The target is a Knr4/Smi1-like domain-containing protein from Alphaproteobacteria, with the sequence: MRGKLVGRLAVGKSSDTIGRWTKGYTQSELDRAQRRFGLVFPPDLVALLRRKRPVDGHDWMDDRAIRQALDWPFEGLRKSVEQGQLWWPEWGKLPSSARAREQVLREVVSRAPKLIPLIGHRYLPEQPHEAGNPVFSIFYTDAIYYGANLKDYFEREFTSWNSKPWPSQIKYVPFWSDLVERFAQNRNHT

The starting design is a helical minibinder of 64 residues: MLTRNERDILRAKARDLWLFHREFGGELSFEELIEAMRELMRERYPEEVQDEFFGALRYFHRSS

The two are predicted to dock like this:
Amino acid sequence: MRGKLVGRLAVGKSSDTIGRWTKGYTQSELDRAQRRFGLVFPPDLVALLRRKRPVDGHDWMDDRAIRQALDWPFEGLRKSVEQGQLWWPEWGKLPSSARAREQVLREVVSRAPKLIPLIGHRYLPEQPHEAGNPVFSIFYTDAIYYGANLKDYFEREFTSWNSKPWPSQIKYVPFWSDLVERFAQNRNHT
Amino acid sequence: MLTRNERDILRAKARDLWLFHREFGGELSFEELIEAMRELMRERYPEEVQDEFFGALRYFHRSS
């Protein structure tokens, strides 16, 4: 236990990444996962997962674990709405019933790109269907970029603290990038 | 010295550790966790990184 907890932070050295990766998925396994969960993985994610997978990543063969990870972003937002922490003016007037509030949120989120779980609460958006999508950390309304793309993300997740500077522009992803911006604005007012 | 993105990631890492410790950390007290992490980080990370990380970790612990 202690070694594993400490090891997650200590993996900042490149030599410590040897135990962080294992055999990748077959194409058949990835095809099955995509069909089962109604997802289309971006090409850079497919290329990565065919070659290797993170030991600490969500196991795409574990149906219950994946469904829990897929549900996490919406459930966190739903709880935030019920706690009075989330309602954008663009969604219209705040409904008086919890069911109506959830229905509005579900409609709004259903129009956003689906999020593909990577490790913990880190997600790669399904759309646009191309390489280079940013990675988010989503924890209720606490939304941040965790990487400008998959390679940058794993460098920040697994390697040295001396992270490279962020690029001047990070690809915009509808809804999720807006959530990041709004979270950043709220912290600037506190 | 630390940028917003750096602080955000450190806070997210601290939150992950706190959640993991809460779920699986019956062998260590919170203060034992702090000490173990300080030993690991002391020679590997700048002082301002350590201060930000442990400040966040204590915040999550106190807020639970």
């Amino acid at each position: 236990m202690r070694g594993k907890l400490v090891g997650r932070l200590a993996v900042g050295k490149s030599s410590d990444t040897i135990g962080r990766w294992t055999k990748g998925y077959t194409q058949s396994e990835l095809d099955r996962a995509q069909r089962r969960f109604g997802l289309v993985f971006p090409p850079d994610l497919v290329a990565l997962l065919r070659r290797k997978r993170p030991v600490d990543g969500h196991d795409w063969m574990d149906d219950r674990a994946i469904r829990q990870a897929l549900d996490w972003p919406f459930e966190g937002l739903r709880k935030s709405v019920e706690q009075g922490q989330l309602w954008w003016p663009e969604w219209g007037k705040l409904p008086s019933s919890a069911r109506a509030r959830e229905q509005v949120l579900r409609e709004v989120v259903s129009r956003a790109p689906k999020l593909i779980p990577l490790i913990g609460h880190r997600y790669l958006p399904e759309q646009p269907h191309e390489a280079g999508n940013p990675v988010f950390s989503i924890f209720y309304t606490d939304a941040i970029y965790y990487g400008a793309n998959l390679k940058d993300y794993f460098e920040r997740e697994f390697t040295s603290w001396n992270s490279k500077p962020w690029p001047s522009q990070i690809k915009y992803v509808p809804f999720w990038s807006d959530l990041v911006e709004r979270f950043a604005q709220n912290r600037n007012h506190t | 010295m630390l940028t917003r993105n750096e602080r955000d990631i450190l806070r997210a890492k601290a939150r992950d550790l706190w959640l993991f410790h809460r779920e699986f950390g019956g062998e260590l007290s919170f203060e034992e966790l702090i000490e173990a992490m300080r030993e690991l980080m002391r020679e590997r990370y700048p002082e301002e990184v350590q201060d930000e990380f442990f400040g966040a970790l204590r915040y999550f612990h106190r807020s639970s």

The site combines the target's N-terminal residues, including hydrophobic L5, V6 and L9, with strands bearing R122, F139, D142 and Y146 and a loop carrying W161 and W166. The binder's first helix lies across this surface. Its R11 and R15 form salt bridges with target D142, its D8 and D16 pair with target R187 and R122 respectively, and its I9 rests against target Y146 and W166. The second helix meets the target's N-terminal region, while several parts of the binder gather around target W161.

All structures and outcomes here are computed predictions, with no experimental measurements behind them. Each variant is made from and compared with the reference, the best design so far, which is initially the starting design.

## Variant 1: E6R, L33F

With E6R and L33F, predicted binding to the target gets worse. In the first helix, E6 lies against target W161, whereas the oppositely charged R6 meets target S163. In the second helix, L33 only grazes target L5, and the larger F33 reaches target L9.

The binder also shifts, gaining a salt bridge from its K13 to target E157 but losing the packing of its L2 and F20 against target W161 and L5. Those losses may outweigh the gains, although neither mutation can be blamed alone. The reference is unchanged.

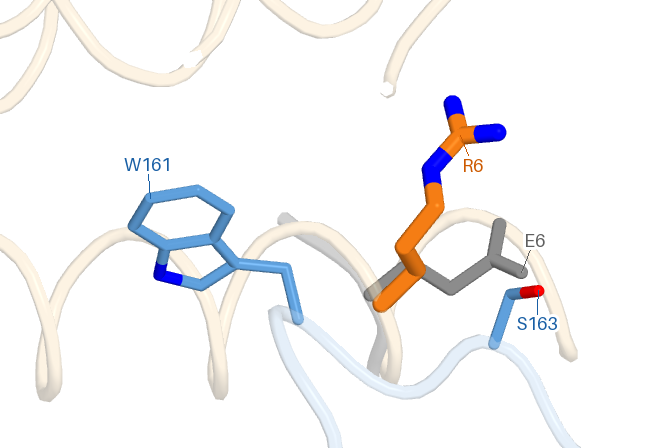
E6R is shown near target W161 and S163, with the old side chain in gray, the new one in orange and target residues in blue. In every panel, a dashed line is a polar contact in that particular model; the text goes by what most predictions agree on, which may be fewer bonds.

## Variant 2: R11N, L17M, L40I

Once R11N, L17M and L40I are introduced, the modelled interaction weakens sharply. In the reference, binder R11 pairs with target D142 and lies against target F183, L17 brushes target L5 and L9, and L40 in the second helix contacts target A10.

The variant cannot be placed reliably, so its contacts are unknown. Short, neutral asparagine cannot preserve the salt bridge, which makes R11N a plausible but unproven cause. The variant is discarded.

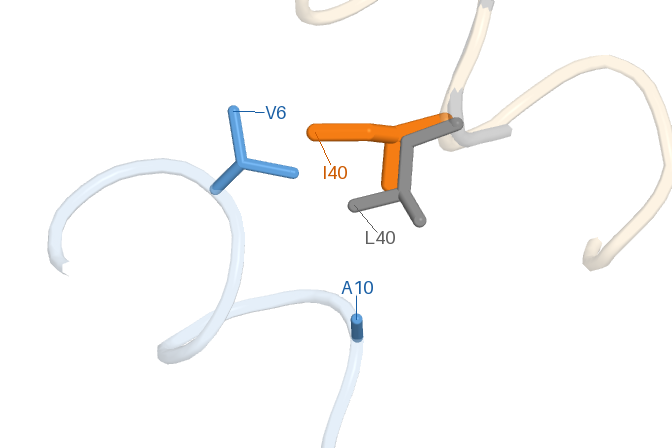
L40I is shown near target V6 and A10, with the variant laid onto the earlier design's pose.

## Variant 3: R15L, P46V, V49Y

Predicted binding for R15L, P46V and V49Y is far worse than that of the reference. Binder R15 serves two roles, lying against the ring of target F139 and offering its charge to target D142. Leucine could supply only the packing. The binder's loop residue P46 has no lasting contact, while V49 in the third helix meets target W161, where tyrosine may be too bulky. No dependable bound structure emerges to distinguish these effects, and the reference stands.

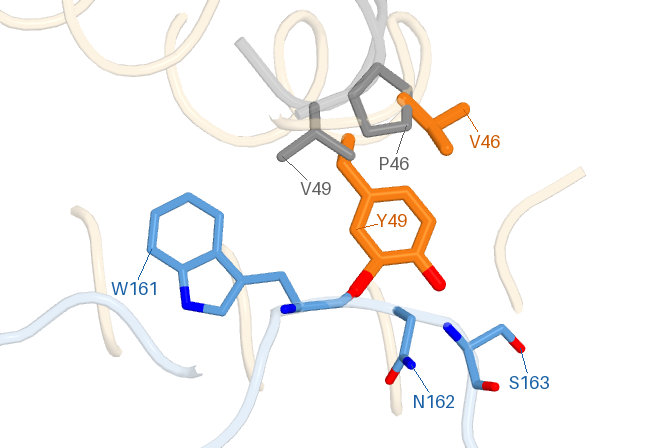
V49Y and P46V are shown with target W161, N162 and S163.

## Variant 4: M37Q

With M37Q in place, the binder is predicted to underperform the reference by a wide margin. M37 extends from the second helix onto target V6 and L9. Glutamine has a similar length, but its amide is costly to bury without hydrogen-bond partners. Although the variant's placement is uncertain, this single mutation suggests that the patch needs a nonpolar partner. M37 is retained.

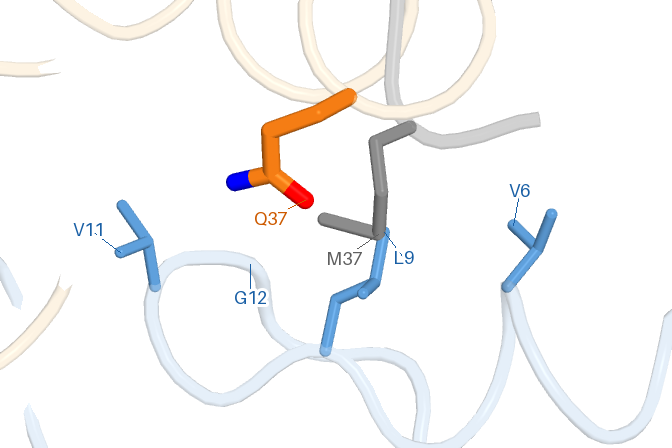
M37Q is shown with target V6, L9, V11 and G12.

## Variant 5: F24Y, E27D, L40I

In the F24Y, E27D, L40I variant, predicted recognition of the target is better. Late in the first helix, Y24 only skims target M1, against which F24 packs, and in the following loop D27 gives up the faint M1 contact of E27. Binder residue 40 moves from target A10 to V6, and binder L33 now settles against target L5.

A closer hydrophobic fit along the second helix may explain the gain, but no mutation is isolated. The result does show that L40I, also present in variant 2, can be tolerated. All three mutations pass into the new reference.

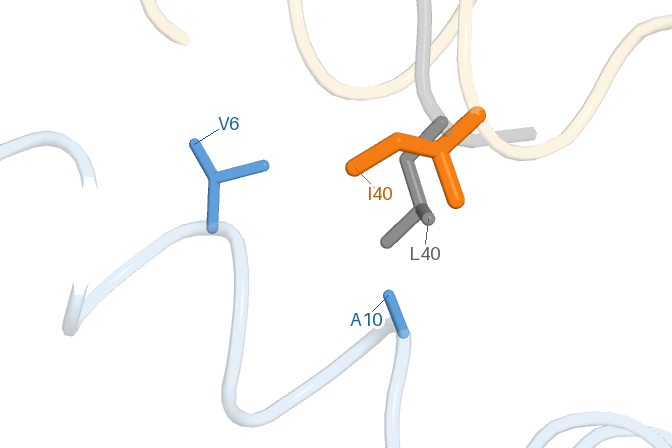
L40I is shown with target V6 and A10.

## Variant 6: L10F, R15Q, L28Y

The model suggests that L10F, R15Q and L28Y leave affinity much lower than before. In the reference, binder L10 rests on target W161, and the loop residue L28 lightly touches target L5. Aromatic replacements could crowd either spot, while glutamine at position 15 removes a charge that pairs with target D142. The variant has no trustworthy pose in which to check these ideas, and it is dropped.

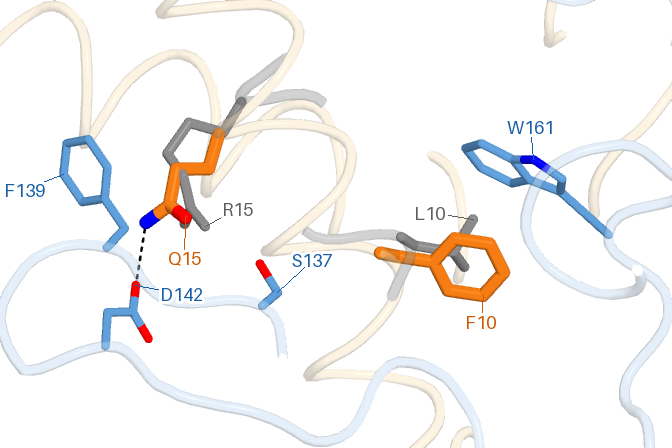
R15Q and L10F are shown with target S137, F139, D142 and W161.

## Variant 7: A12M, R44M

With A12M and R44M, computed binding gets much worse. Binder A12 sits in the first helix against target Y146, whereas the loop residue R44 has no persistent contact in this reference. An interface alanine often marks a close approach with little spare room, so M12 may hold the helix away. This remains an inference, since two residues change and the bound arrangement is unresolved. Neither mutation is kept.

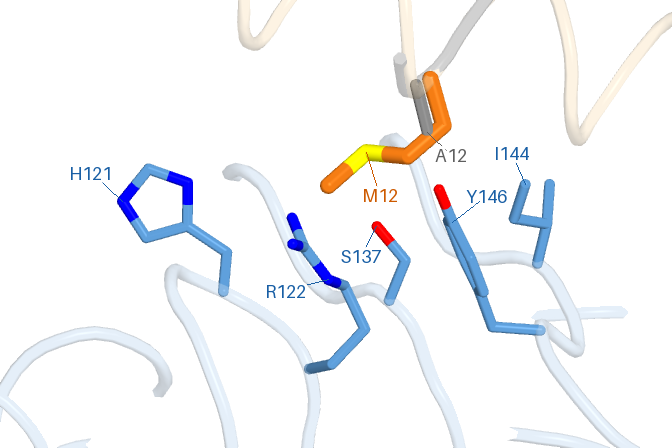
A12M is shown with target H121, R122, S137, I144 and Y146.

## Variant 8: R15H, E32M

Once R15H and E32M are introduced, the predicted interaction weakens greatly, and no convincing pose is found. E32 in the binder's second helix makes no stable target contact, so suspicion falls on position 15. Histidine is shorter than arginine and mostly uncharged at neutral pH, making it a poor substitute opposite target D142. The reference stays.

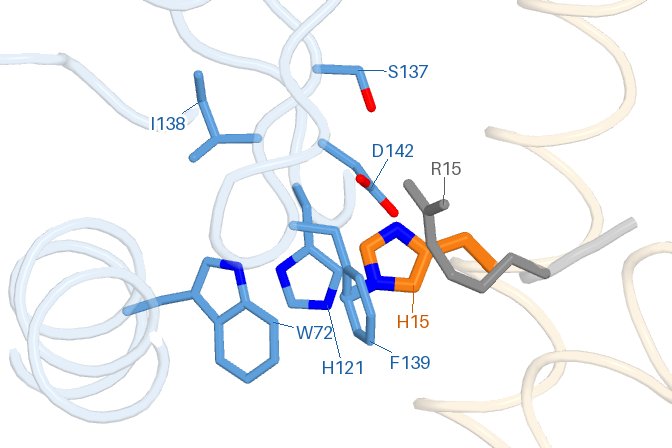
R15H is shown with target residues including H121, S137, F139 and D142.

## Variant 9: F20P

Modelled binding for F20P is far worse than that of the reference. Binder F20 lies against target L5 and R8, while P20 maintains no target contact. Proline also lacks the backbone amide hydrogen that a helix uses, so it probably strains the first helix as well as removing a broad packing surface. A new hydrogen bond from binder R15 to target S137 does not compensate, and F20 is retained.

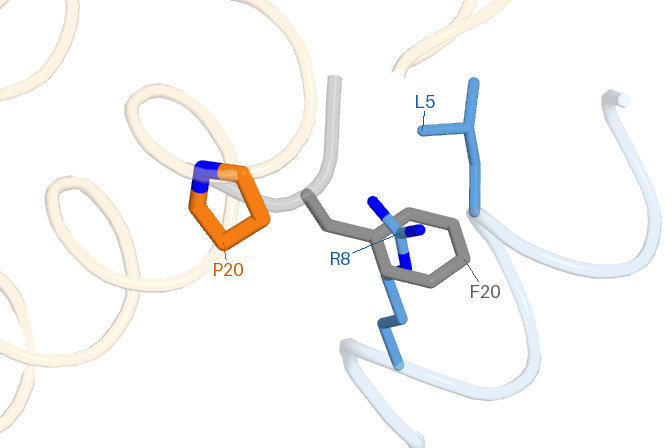
F20P is shown with target L5 and R8.

## Variant 10: R15V, D16Q

With R15V and D16Q in place, the binder is predicted to fall far short of the reference. These neighbors in the first helix lose the charges that pair with target D142 and R122, and the variant cannot be positioned with confidence. Any relief of the repulsion between binder D16 and target E157 appears insufficient.

Leucine, glutamine, histidine and valine at position 15 all accompany large losses. The pattern argues for arginine, although each replacement comes with other mutations. The reference is unchanged.

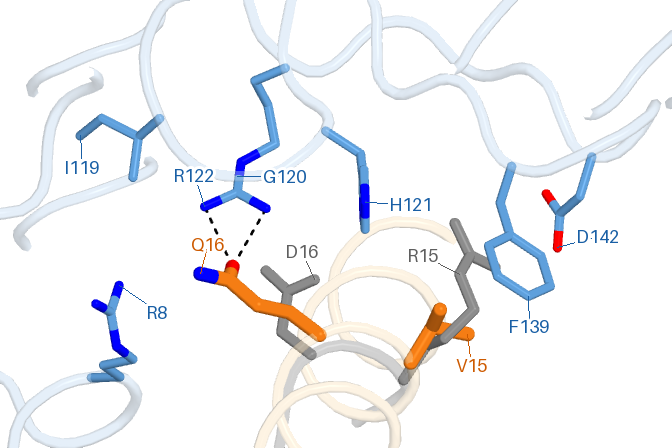
D16Q and R15V are shown with target residues including H121, R122, F139 and D142.

## Variant 11: N5R

In the N5R variant, modelled recognition of the target improves. Near the start of the first helix, N5 contacts target W166, and R5 keeps that contact while also reaching target Y145. Arginine's long chain and flat, charged tip suit aromatic surfaces, which may outweigh the loss of a hydrogen bond between binder Y45 and target S160. N5R joins the reference.

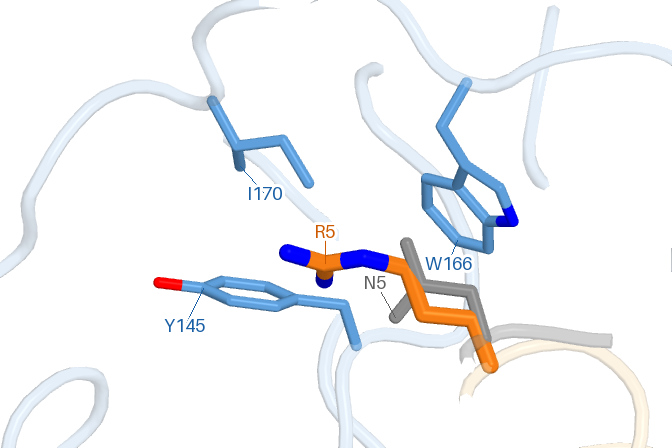
N5R is shown with target Y145, W166 and I170.

## Variant 12: I9V, W18F, E43D

The model suggests that I9V, W18F and E43D leave affinity lower than before. Binder I9 spans target Y146 and W166, but valine, one carbon smaller, holds only Y146. Binder positions 18 and 43 make no sustained target contact before or after. The lost tryptophan contact is therefore the likeliest cause, despite new hydrogen bonds elsewhere, though effects within the binder cannot be excluded. The variant is set aside.

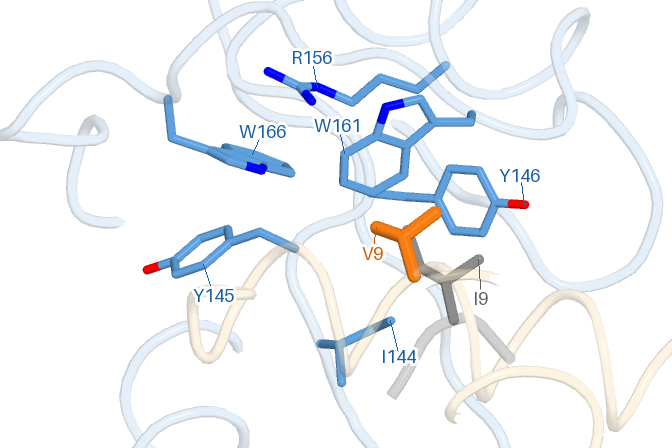
I9V is shown with target residues including Y146, W161 and W166.

## Variant 13: L19E, A36E

With L19E and A36E, predicted binding gets better. In the first helix, L19 rests on target F139, whereas E19 lies against target H121 and forms a hydrogen bond with it. In the second helix, the simple contact of A36 with target R2 becomes a salt bridge from E36. Each carboxylate finds a complementary polar partner, so either or both may contribute. Both enter the reference.

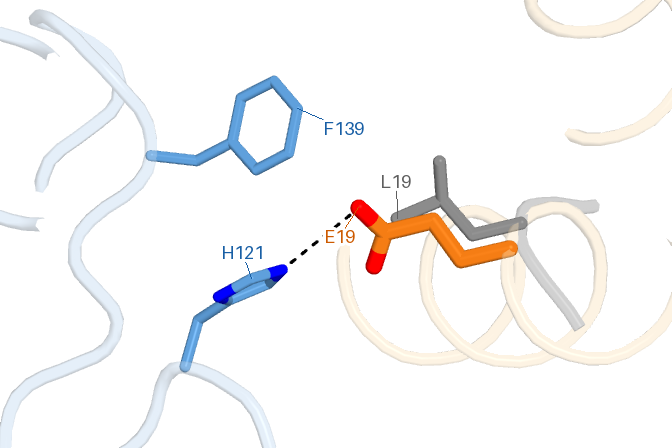
L19E is shown with target H121 and F139.

## Variant 14: I40L, R44K

Once I40L and R44K are introduced, the computed interaction persists at about the same strength. Binder I40 contacts target L5 and V6, but L40 has no regular partner. Binder R44 by now lies against target V11, while K44 merely grazes target S15.

The binder shifts, and its D27 replaces E36 in the salt bridge with target R2, while its F20 trades target K4 for L9. These exchanges may offset the losses. With no clear gain, the reference stands.

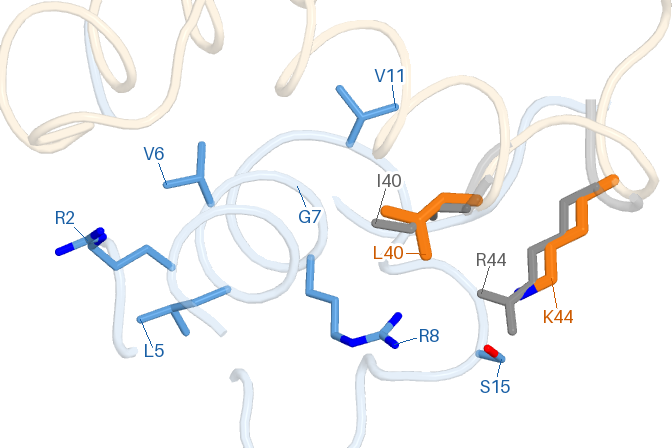
I40L and R44K are shown with target residues including R2, L5, V6, V11 and S15.

## Variant 15: E6S

Predicted binding for E6S is about equal to that of the reference. The small serine gives up the contact of E6 with target W161 and only brushes target S163. As the pose adjusts, binder M41 and F53 meet W161, while binder M37 and M41 lose packing in the target's N-terminal region. Glutamate thus seems dispensable here, perhaps because other side chains can cover the tryptophan. E6S is not carried forward.

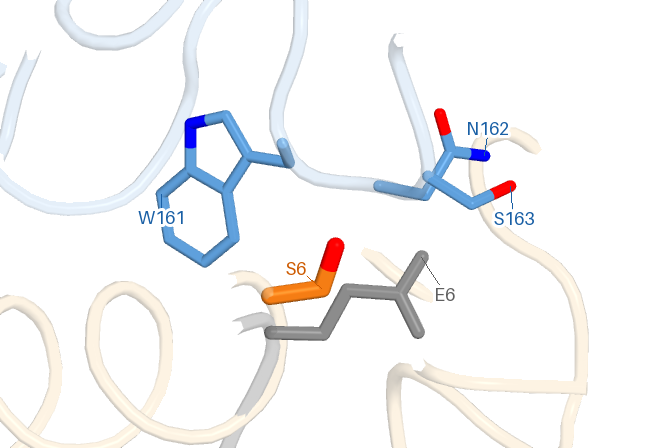
E6S is shown with target W161, N162 and S163.

## The resulting design

The best design is variant 13, which carries N5R, L19E, F24Y, E27D, A36E and L40I: MLTRRERDILRAKARDLWEFHREYGGDLSFEELIEEMREIMRERYPEEVQDEFFGALRYFHRSS

It is predicted to bind far better than the starting design, and its interface is modelled with confidence.

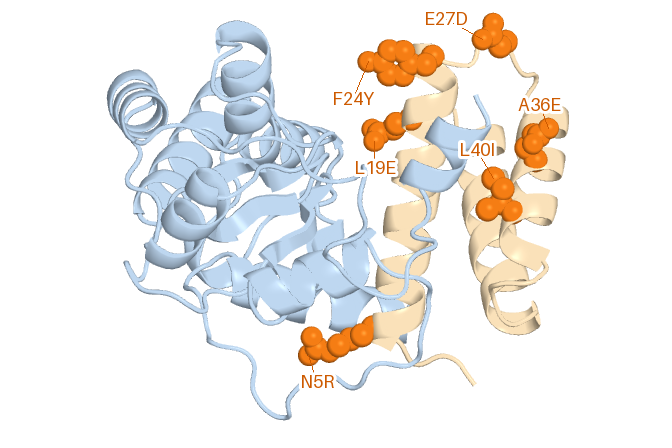
The whole final complex is shown with the target in pale blue, the binder in pale orange and the side chains that differ from the start as orange spheres.

The predictions favor a first helix whose charges complement the target: R11 and R15 opposite target D142, with D8 and D16 opposite target R187 and R122. The case is strongest for R15. Against the target's aromatic residues, they favor arginine at binder position 5 and, less certainly, isoleucine at 9, leucine at 10 and a small residue at 12. In the final model R5 retains only its contact with target W166, so the reason for its benefit is unsettled.

The target's N-terminal region is best served by phenylalanine at binder position 20 and a nonpolar second-helix face comprising L33, M37 and I40. Glutamates at binder positions 19 and 36, favored as a pair, supply partners for target H121 and R2. Binder positions 6, 40 and 44 allow some latitude.

The changes to avoid most clearly are proline at position 20 and a polar replacement such as glutamine at 37. Combined mutations also caution against removing the first helix's salt bridges, enlarging A12 or shortening I9.